# Designing a minibinder against a MarR family regulator

The binder covers a largely helical surface of its target, a DNA-binding MarR family transcriptional regulator from Actinomycetospora. This surface includes an arginine-rich helix, neighbouring helices and their adjoining loops. The 85-residue minibinder meets it mainly through its third and fourth helices.

Target sequence: MLVAPALADRLLPAITALRRAVRRRTRDRLGVEHLPAGRVELLRAVEELPGAGVGAVARRLRLAENTVSTAVRAAVADGHLERRTDPADRRAVRLDLTDAARTRLRQWRTARSELVEDALRRLPDADRAVLEAAVPALERLLDAVEGA

Starting binder: GYEDLIEEALDALGMDDYLEVVVALASAMPAKQRREFLDDLAWFADKAEQLLADGEPDSERLLDQLRDDFEDMVEDYEDKYRKAQ

In silico complex, binder last:
């Protein structure tokens, strides 16, 4: 019996393979030093909550304050975060990104987009148009999977 | 040994089926990079424990996202340390 593979059997492996290839090539493009996933998550939380204390960051991250405090100390030692005492309460700590950390987060965010944009430019116009139309359909598929 | 730490962390995540893969990956790393990896693993385990403990309505969804993020992290390290050999 000859059966064409169901779309679901072809779609999900293709998406997975593409995502993995993009992640690998993005990592290679960034080069010598990658940041651990926990460090990246911490820095993004501080970016979203500039000047926040450890408690607010821990609540955003859904982590215990002790876990965040330990990670903050390591990030300060690596030159990614600055800790400052609150003038109104010297026991309160406020967190900000260093310029080095801002640069590293920007590099992470843009490398993937540049890689994918370069690849899209090499495709035939017809293939690029199909992919563009497919994005809203994939968004609707996600909604359907989540049970709306 | 670090195998006990890995097993404890995977138990917290509910991902015991990753034990063989993660132990093999850690074994392939130089000691300094292994320490960094184990710290990152502990970050994931601590978050899983916090999500289970706080019991918020979105905790199960966030735990599933955390497990997906963990799989991505393992893949990144596999690309760096297994394929380089």
């Amino acid at each position: 019996m000859l059966v064409a593979p169901a779309l679901a059997d072809r779609l999900l492996p293709a998406i997975t393979a593409l995502r993995r290839a993009v992640r690998r090539r993005t990592r290679d493009r960034l080069g010598v030093e990658h940041l651990p996933a926990g460090r990246v998550e911490l820095l993004r939380a501080v970016e979203e909550l500039p000047g926040a204390g450890v408690g607010a960051v821990a609540r955003r991250l859904r982590l215990a304050e002790n876990t965040v405090s330990t990670a903050v100390r390591a990030a300060v030692a690596d030159g990614h975060l600055e800790r400052r005492t609150d003038p109104a309460d010297r026991r309160a700590v406020r967190l900000d990104l260093t310029d080095a950390a801002r640069t590293r987060l920007r590099q992470w965010r843009t490398a993937r987009s540049e890689l994918v944009e370069d690849a899209l430019r090499r495709l035939p116009d017809a293939d690029r148009a199909v992919l563009e139309a497919a994005v809203p359909a994939l968004e609707r598929l996600l909604d359907a999977v989540e049970g709306a | 040994g670090y195998e006990d730490l890995i097993e404890e962390a995977l138990d917290a995540l509910g991902m015991d089926d990753y034990l063989e893969v993660v132990v093999a990956l850690a074994s392939a790393m130089p000691a300094k990079q292994r320490r960094e990896f184990l710290d990152d693993l502990a970050w994931f385990a601590d978050k899983a424990e916090q999500l289970l403990a706080d019991g918020e309505p979105d905790s199960e969804r966030l735990l599933d996202q955390l497990r997906d993020d963990f799989e991505d992290m393992v893949e990144d390290y596999e690309d760096k340390y297994r394929k380089a050999q």

All structures and shifts in binding described here come from calculation, with no experimental confirmation. Mutated residues always belong to the binder, and each mutant is compared with the working design, the best so far.

## 1. E75D

Glu75 forms a salt bridge with target Arg20. What does the shorter aspartate do?

Prediction: Binding is expected to stay about the same. Asp75 only grazes Arg20, suggesting that this salt bridge is dispensable.

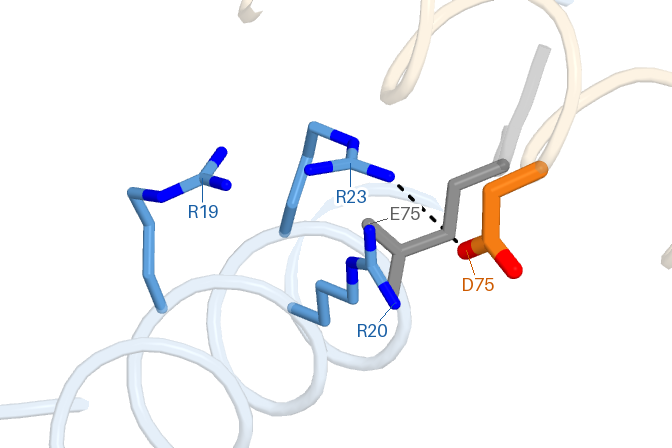
E75D near target Arg19, Arg20 and Arg23, with the old side chain gray, the new one orange and target residues blue. Each close-up shows one of several predicted models, with close polar atoms joined by dashes; the text goes by what most predictions agree on, which may be fewer bonds.

## 2. K47N

Lys47 pairs with target Glu41, hydrogen-bonds to the Leu61 backbone and rests against Leu63. How does asparagine compare?

Prediction: K47N is predicted to impair binding severely. No reliable binding arrangement emerges, perhaps because asparagine is too short to reach these partners.

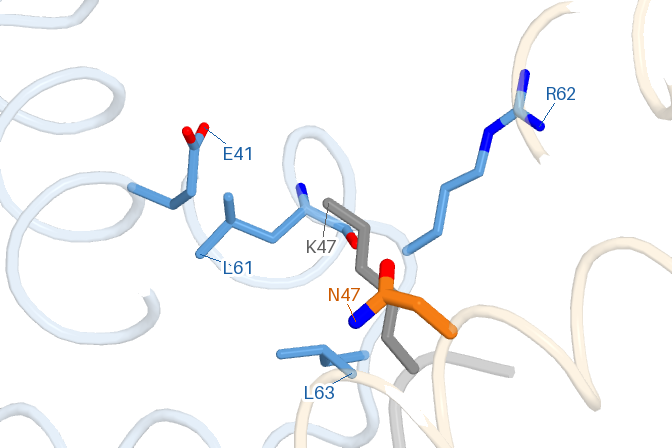
K47N beside target Glu41, Leu61, Arg62 and Leu63.

## 3. E36Y/L62I

Glu36 has no lasting target contact, and binder Leu62 skims target Arg62. What follows from changing both?

Prediction: The calculation is essentially indifferent. Tyr36 settles against target Pro36, to no evident benefit, and Ile62 remains peripheral.

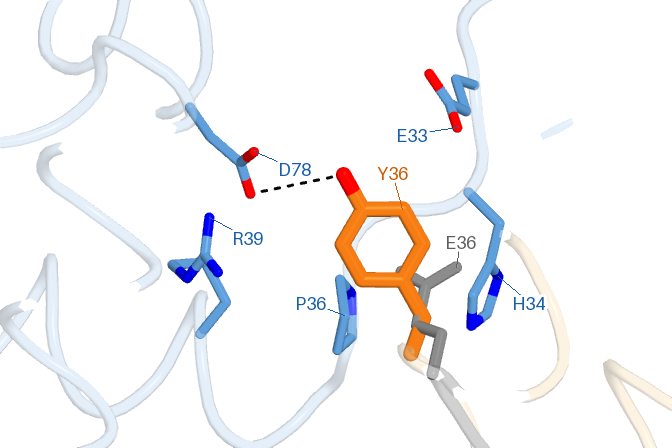
E36Y near target Glu33, His34, Pro36 and Arg39.

## 4. D76L/Y77F/D79G

Asp76 and Asp79 pair with target Arg23 and Arg27 respectively, while Tyr77 leans on His34. How does this mutant fare?

Prediction: It is strongly disfavored by the calculation. Leu76 contacts Arg27 and His34, Phe77 scarcely reaches His34, and Gly79 disengages. Binder Asp68 and Asp69 gain salt bridges, but these apparently cannot offset the losses.

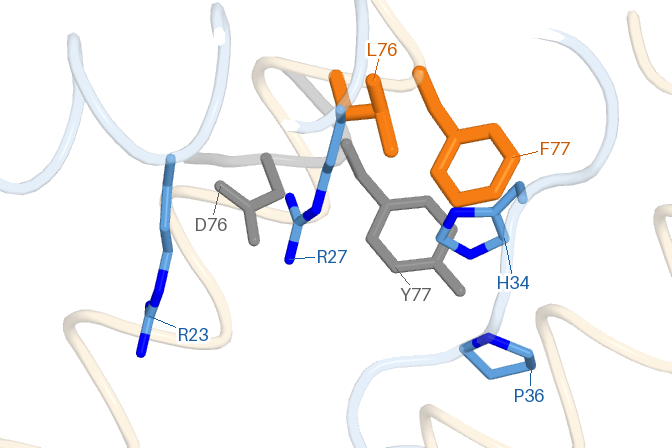
D76L/Y77F with target Arg23, Arg27, His34 and Pro36.

## 5. S59V

Ser59 hydrogen-bonds to target Arg62. What happens with valine?

Prediction: S59V is expected to reduce affinity. Val59 makes no stable contact, and Arg62 trades its salt bridge with binder Asp58 for one with Glu56. The serine hydroxyl may help position the arginine.

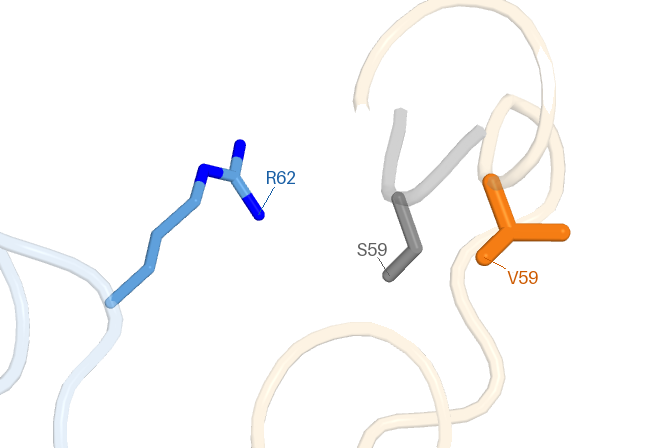
S59V beside target Arg62.

## 6. K47Y

Lys47 contacts target Glu41, Leu61 and Leu63. What does an aromatic replacement do?

Prediction: Computed binding is roughly unchanged. Tyr47 loses the salt bridge but keeps the Leu61 backbone hydrogen bond and Leu63 packing. The binder shifts, giving up its Asp40 hydrogen bonds and gaining contacts with target Arg62. Given the asparagine result, reach may matter more than charge here.

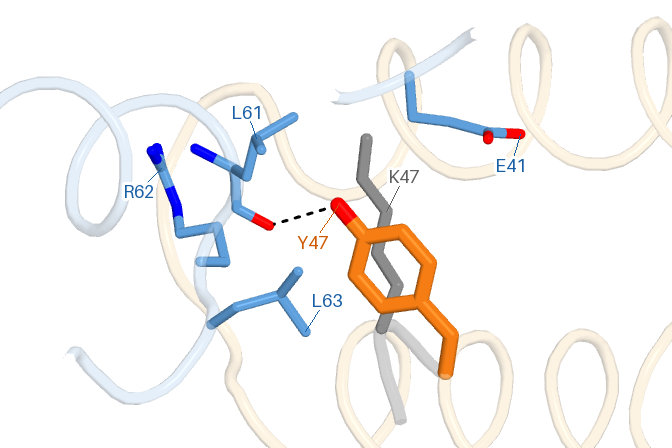
K47Y among target Glu41, Leu61, Arg62 and Leu63.

## 7. E8R

Glu8, in the first helix, has no persistent target contact. Does reversing its charge matter?

Prediction: E8R is predicted to improve binding and becomes the working design. Arg8 also stays off the target, so the contacts do not explain the gain.

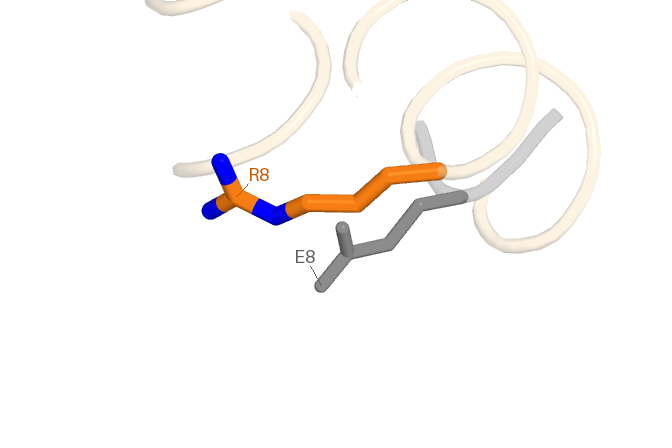
E8R, with no target residue near enough to draw.

## 8. K47I/D58Q

Lys47 contacts target Glu41, Leu61 and Leu63, and Asp58 pairs with Arg62. What if both become uncharged?

Prediction: A steep drop in affinity is expected, and the binder cannot be placed reliably. Isoleucine offers no side-chain hydrogen bond and glutamine no salt bridge, so either could be responsible.

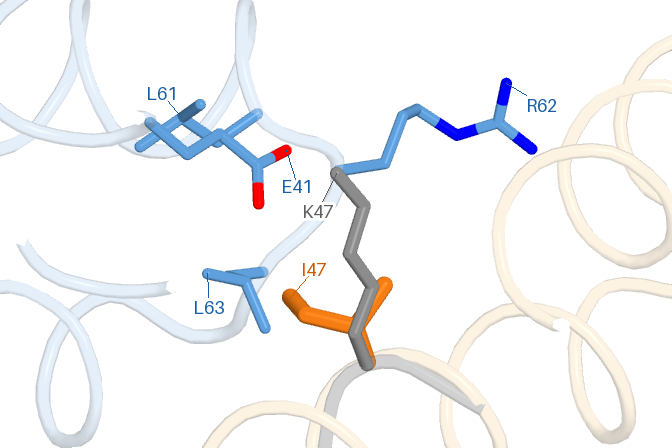
K47I, overlaid on the earlier design's pose, with target Glu41, Leu61, Arg62 and Leu63.

## 9. F44A/Q50E/R61M

Phe44 rests on target Ala37 and Gln50 on Arg62 and Leu63, while binder Arg61 has no regular partner. What is their combined effect?

Prediction: The calculation heavily disfavors this mutant. Ala44 leaves Ala37, Glu50 retains only Arg62, and Met61 stays unengaged. Lost packing is a plausible cause, though no mutation is isolated.

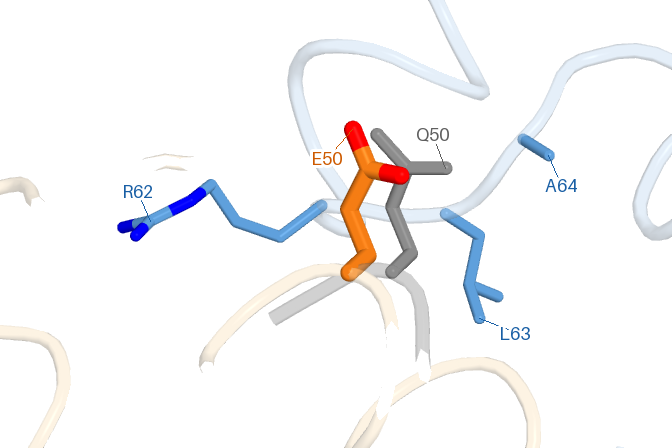
Q50E near target Arg62, Leu63 and Ala64.

## 10. Q50H/K80L

Gln50 lies against target Arg62 and Leu63, and Lys80 against His34. How do histidine and leucine compare?

Prediction: The pair is expected to enhance affinity and joins E8R in the working design. Both keep the same partners. A ring may pack better at position 50, or removing lysine may ease repulsion from the target's arginines.

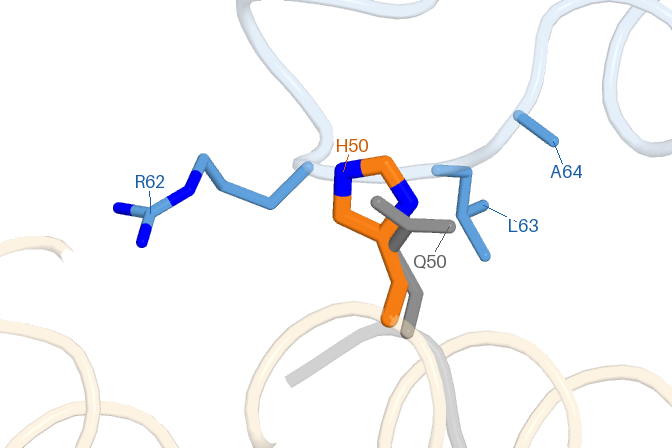
Q50H near target Arg62, Leu63 and Ala64.

## 11. D76P

Asp76 now pairs with target Arg23 and Arg27. What does proline do?

Prediction: D76P is predicted to impair binding greatly. Pro76 just brushes Arg27, and binder Tyr77, Asp79 and Leu80 also lose their contacts. Besides removing the charge, proline probably distorts the fourth helix.

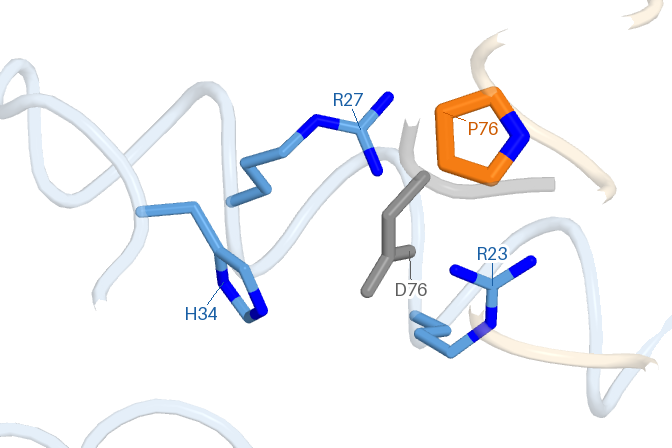
D76P with target Arg23, Arg27 and His34.

## 12. D58E/L62I/Y77E

Asp58 and binder Leu62 meet target Arg62, and Tyr77 meets His34. How does this combination perform?

Prediction: It is sharply disfavored by the calculation. Ile62 still contacts Arg62, but Glu58 forms no salt bridge and Glu77 leaves His34. Since L62I was tolerated in mutant 3, the glutamates are the likelier causes.

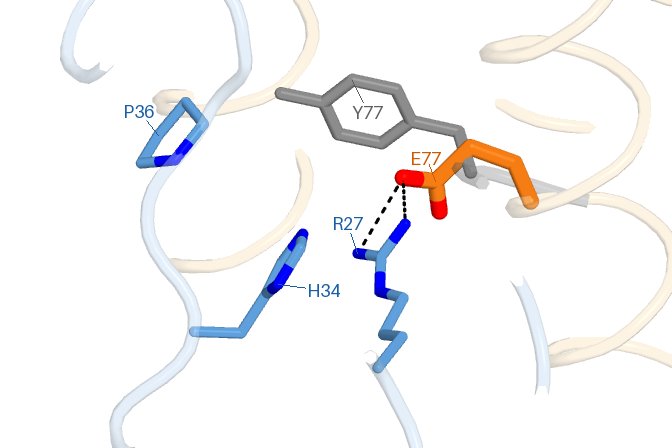
Y77E near target Arg27, His34 and Pro36.

## 13. D40I/D79W/L80E

Asp40 hydrogen-bonds to the backbone of target Ala37 and Gly38, Asp79 pairs with Arg27, and Leu80 touches His34. What follows from replacing them?

Prediction: Affinity is expected to fall substantially. Ile40 merely rests on Ala37, Trp79 lies against Arg24, and Glu80 approaches the negative Asp28. Lost polar bonds and new repulsion may both contribute.

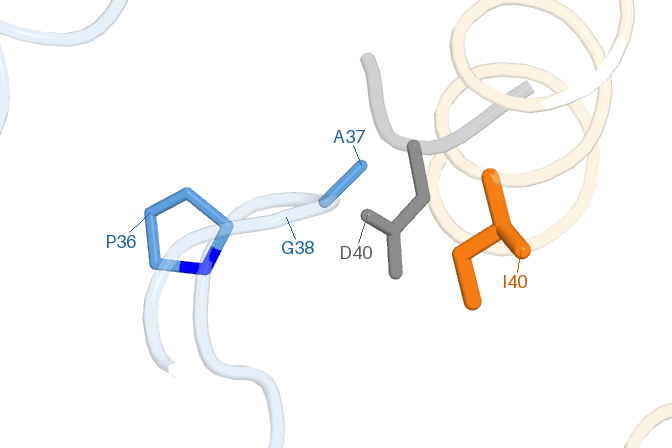
D40I beside target Pro36, Ala37 and Gly38.

## 14. D58W/S59W

Asp58 and Ser59 both make polar bonds to target Arg62. What happens with tryptophans?

Prediction: The mutations are predicted to impair binding markedly. Neither ring engages the target, and binder Lys47 loses its hydrogen bond to Leu61. Small polar partners seem to suit Arg62 better.

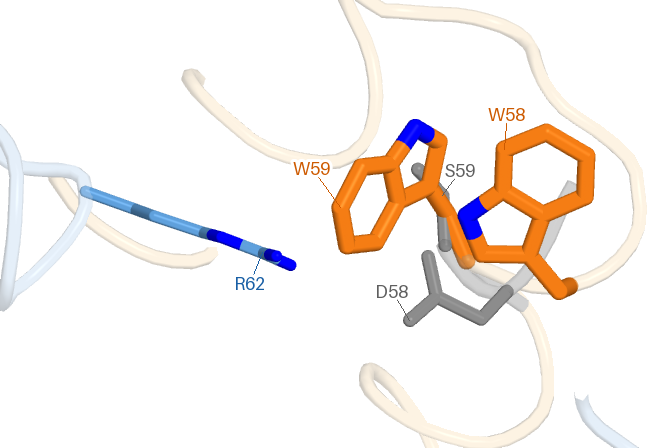
D58W/S59W near target Arg62, with the old binder overlaid on the new pose.

## 15. L80N

Leu80 lies against target His34. Does a polar replacement matter?

Prediction: Little change in affinity is expected. Asn80 only skims Arg27 and His34, and binder Tyr77 leaves His34, so this packing appears nonessential.

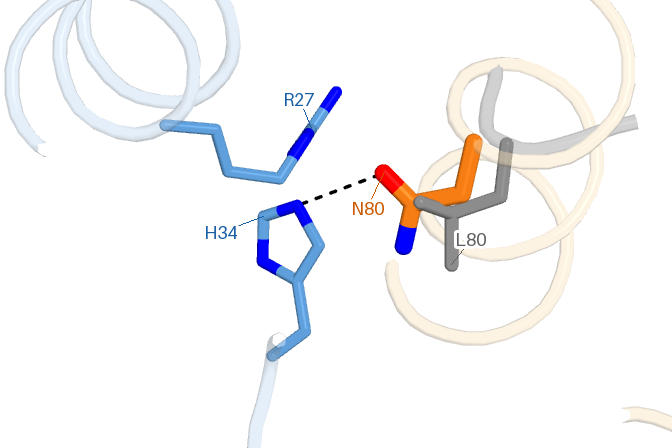
L80N with target Arg27 and His34.

## 16. E36D/E75D/Y81W

Glu75 pairs with target Arg20, while Glu36 and Tyr81 lack consistent partners. What do these conservative mutations do together?

Prediction: The mutant is favored by the calculation and becomes the working design. Asp36 meets target Pro36, Asp75 rests on Arg20 and pairs with Arg24, and Trp81 stays unengaged. Binder Phe44 loses Ala37, and Asp72 its salt bridge to Arg23. The new contacts may help, but E75D alone was neutral earlier and the credit cannot be assigned.

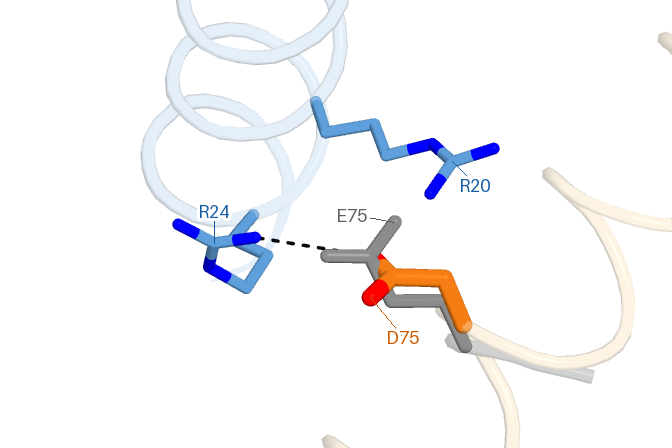
E75D with target Arg20 and Arg24.

## 17. D46L

Asp46 touches and hydrogen-bonds to target Thr67. How does leucine compare?

Prediction: Modelled binding holds about steady. Leu46 keeps only the packing, suggesting that nonpolar contact with threonine is enough.

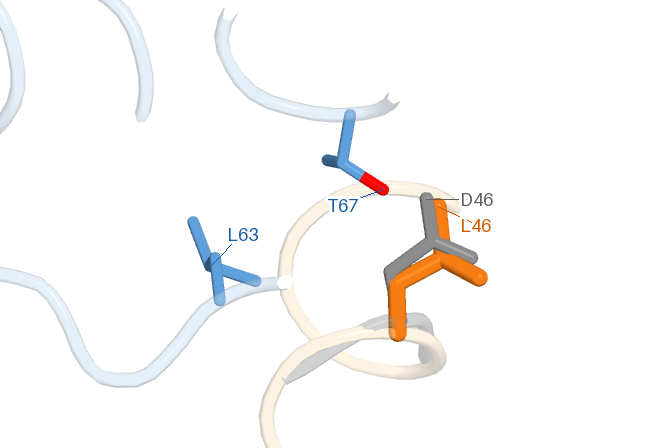
D46L beside target Leu63 and Thr67.

## 18. D72N/D76Q

Asp72 pairs with target Arg19 and Arg20, and Asp76 with Arg23 and Arg27. What happens when amides replace the acids?

Prediction: The pair is expected to reduce affinity considerably. Asn72 touches Arg23, while Gln76 contacts Arg27 and hydrogen-bonds to His34. These neutral contacts appear to be poor substitutes for salt bridges.

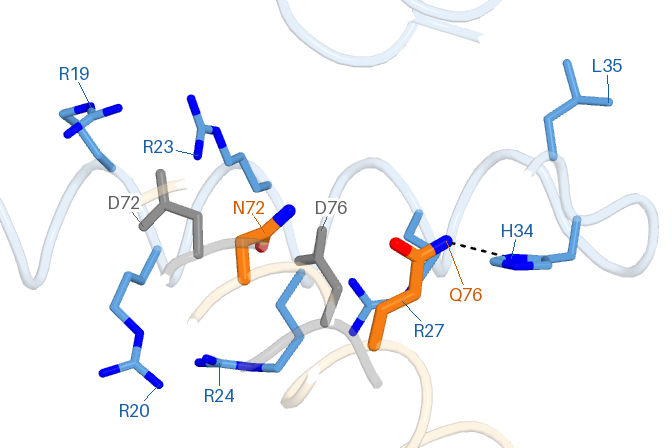
D72N/D76Q among target Arg19, Arg20, Arg23, Arg24, Arg27 and His34.

## What the target asks of a binder

The best design is mutant 16, carrying E8R/E36D/Q50H/E75D/K80L/Y81W. It is predicted to bind far better than the starting binder, with a confidently modelled interface.

Final binder: GYEDLIERALDALGMDDYLEVVVALASAMPAKQRRDFLDDLAWFADKAEHLLADGEPDSERLLDQLRDDFEDMVDDYEDLWRKAQ

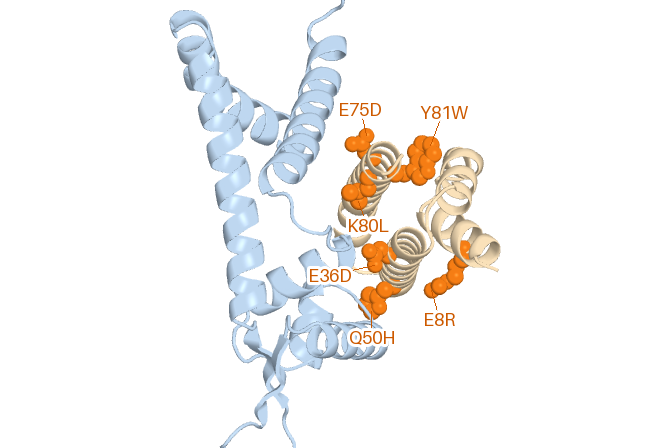
The final complex, with the target pale blue, the binder pale orange and side chains that differ from the start as orange spheres.

The predictions favor acids on the binder's fourth helix, especially Asp72, Asp76 and Asp79, facing target Arg19, Arg20, Arg23 and Arg27. Every mutant replacing Asp76 fares much worse, though none isolates its charge. Target Arg62 is likewise met by small polar residues, binder Asp54, Asp58 and Ser59, with His50 packed alongside.

On the third helix, the calculations favor a long hydrogen-bond donor at position 47, lysine or tyrosine, reaching the target's Leu61 backbone. Binder Trp43, never mutated, fits among target Gly38, Glu41, Leu61, Leu63 and Ala71, while binder Asp40 bonds to the backbone of target Ala37 and Gly38. Binder positions 36, 46, 75 and 80 allow some variation.

The predictions argue against short side chains at position 47, nonpolar or bulky ones at 58 and 59, proline within the fourth helix, and neutralizing the acids that face the arginine-rich helix.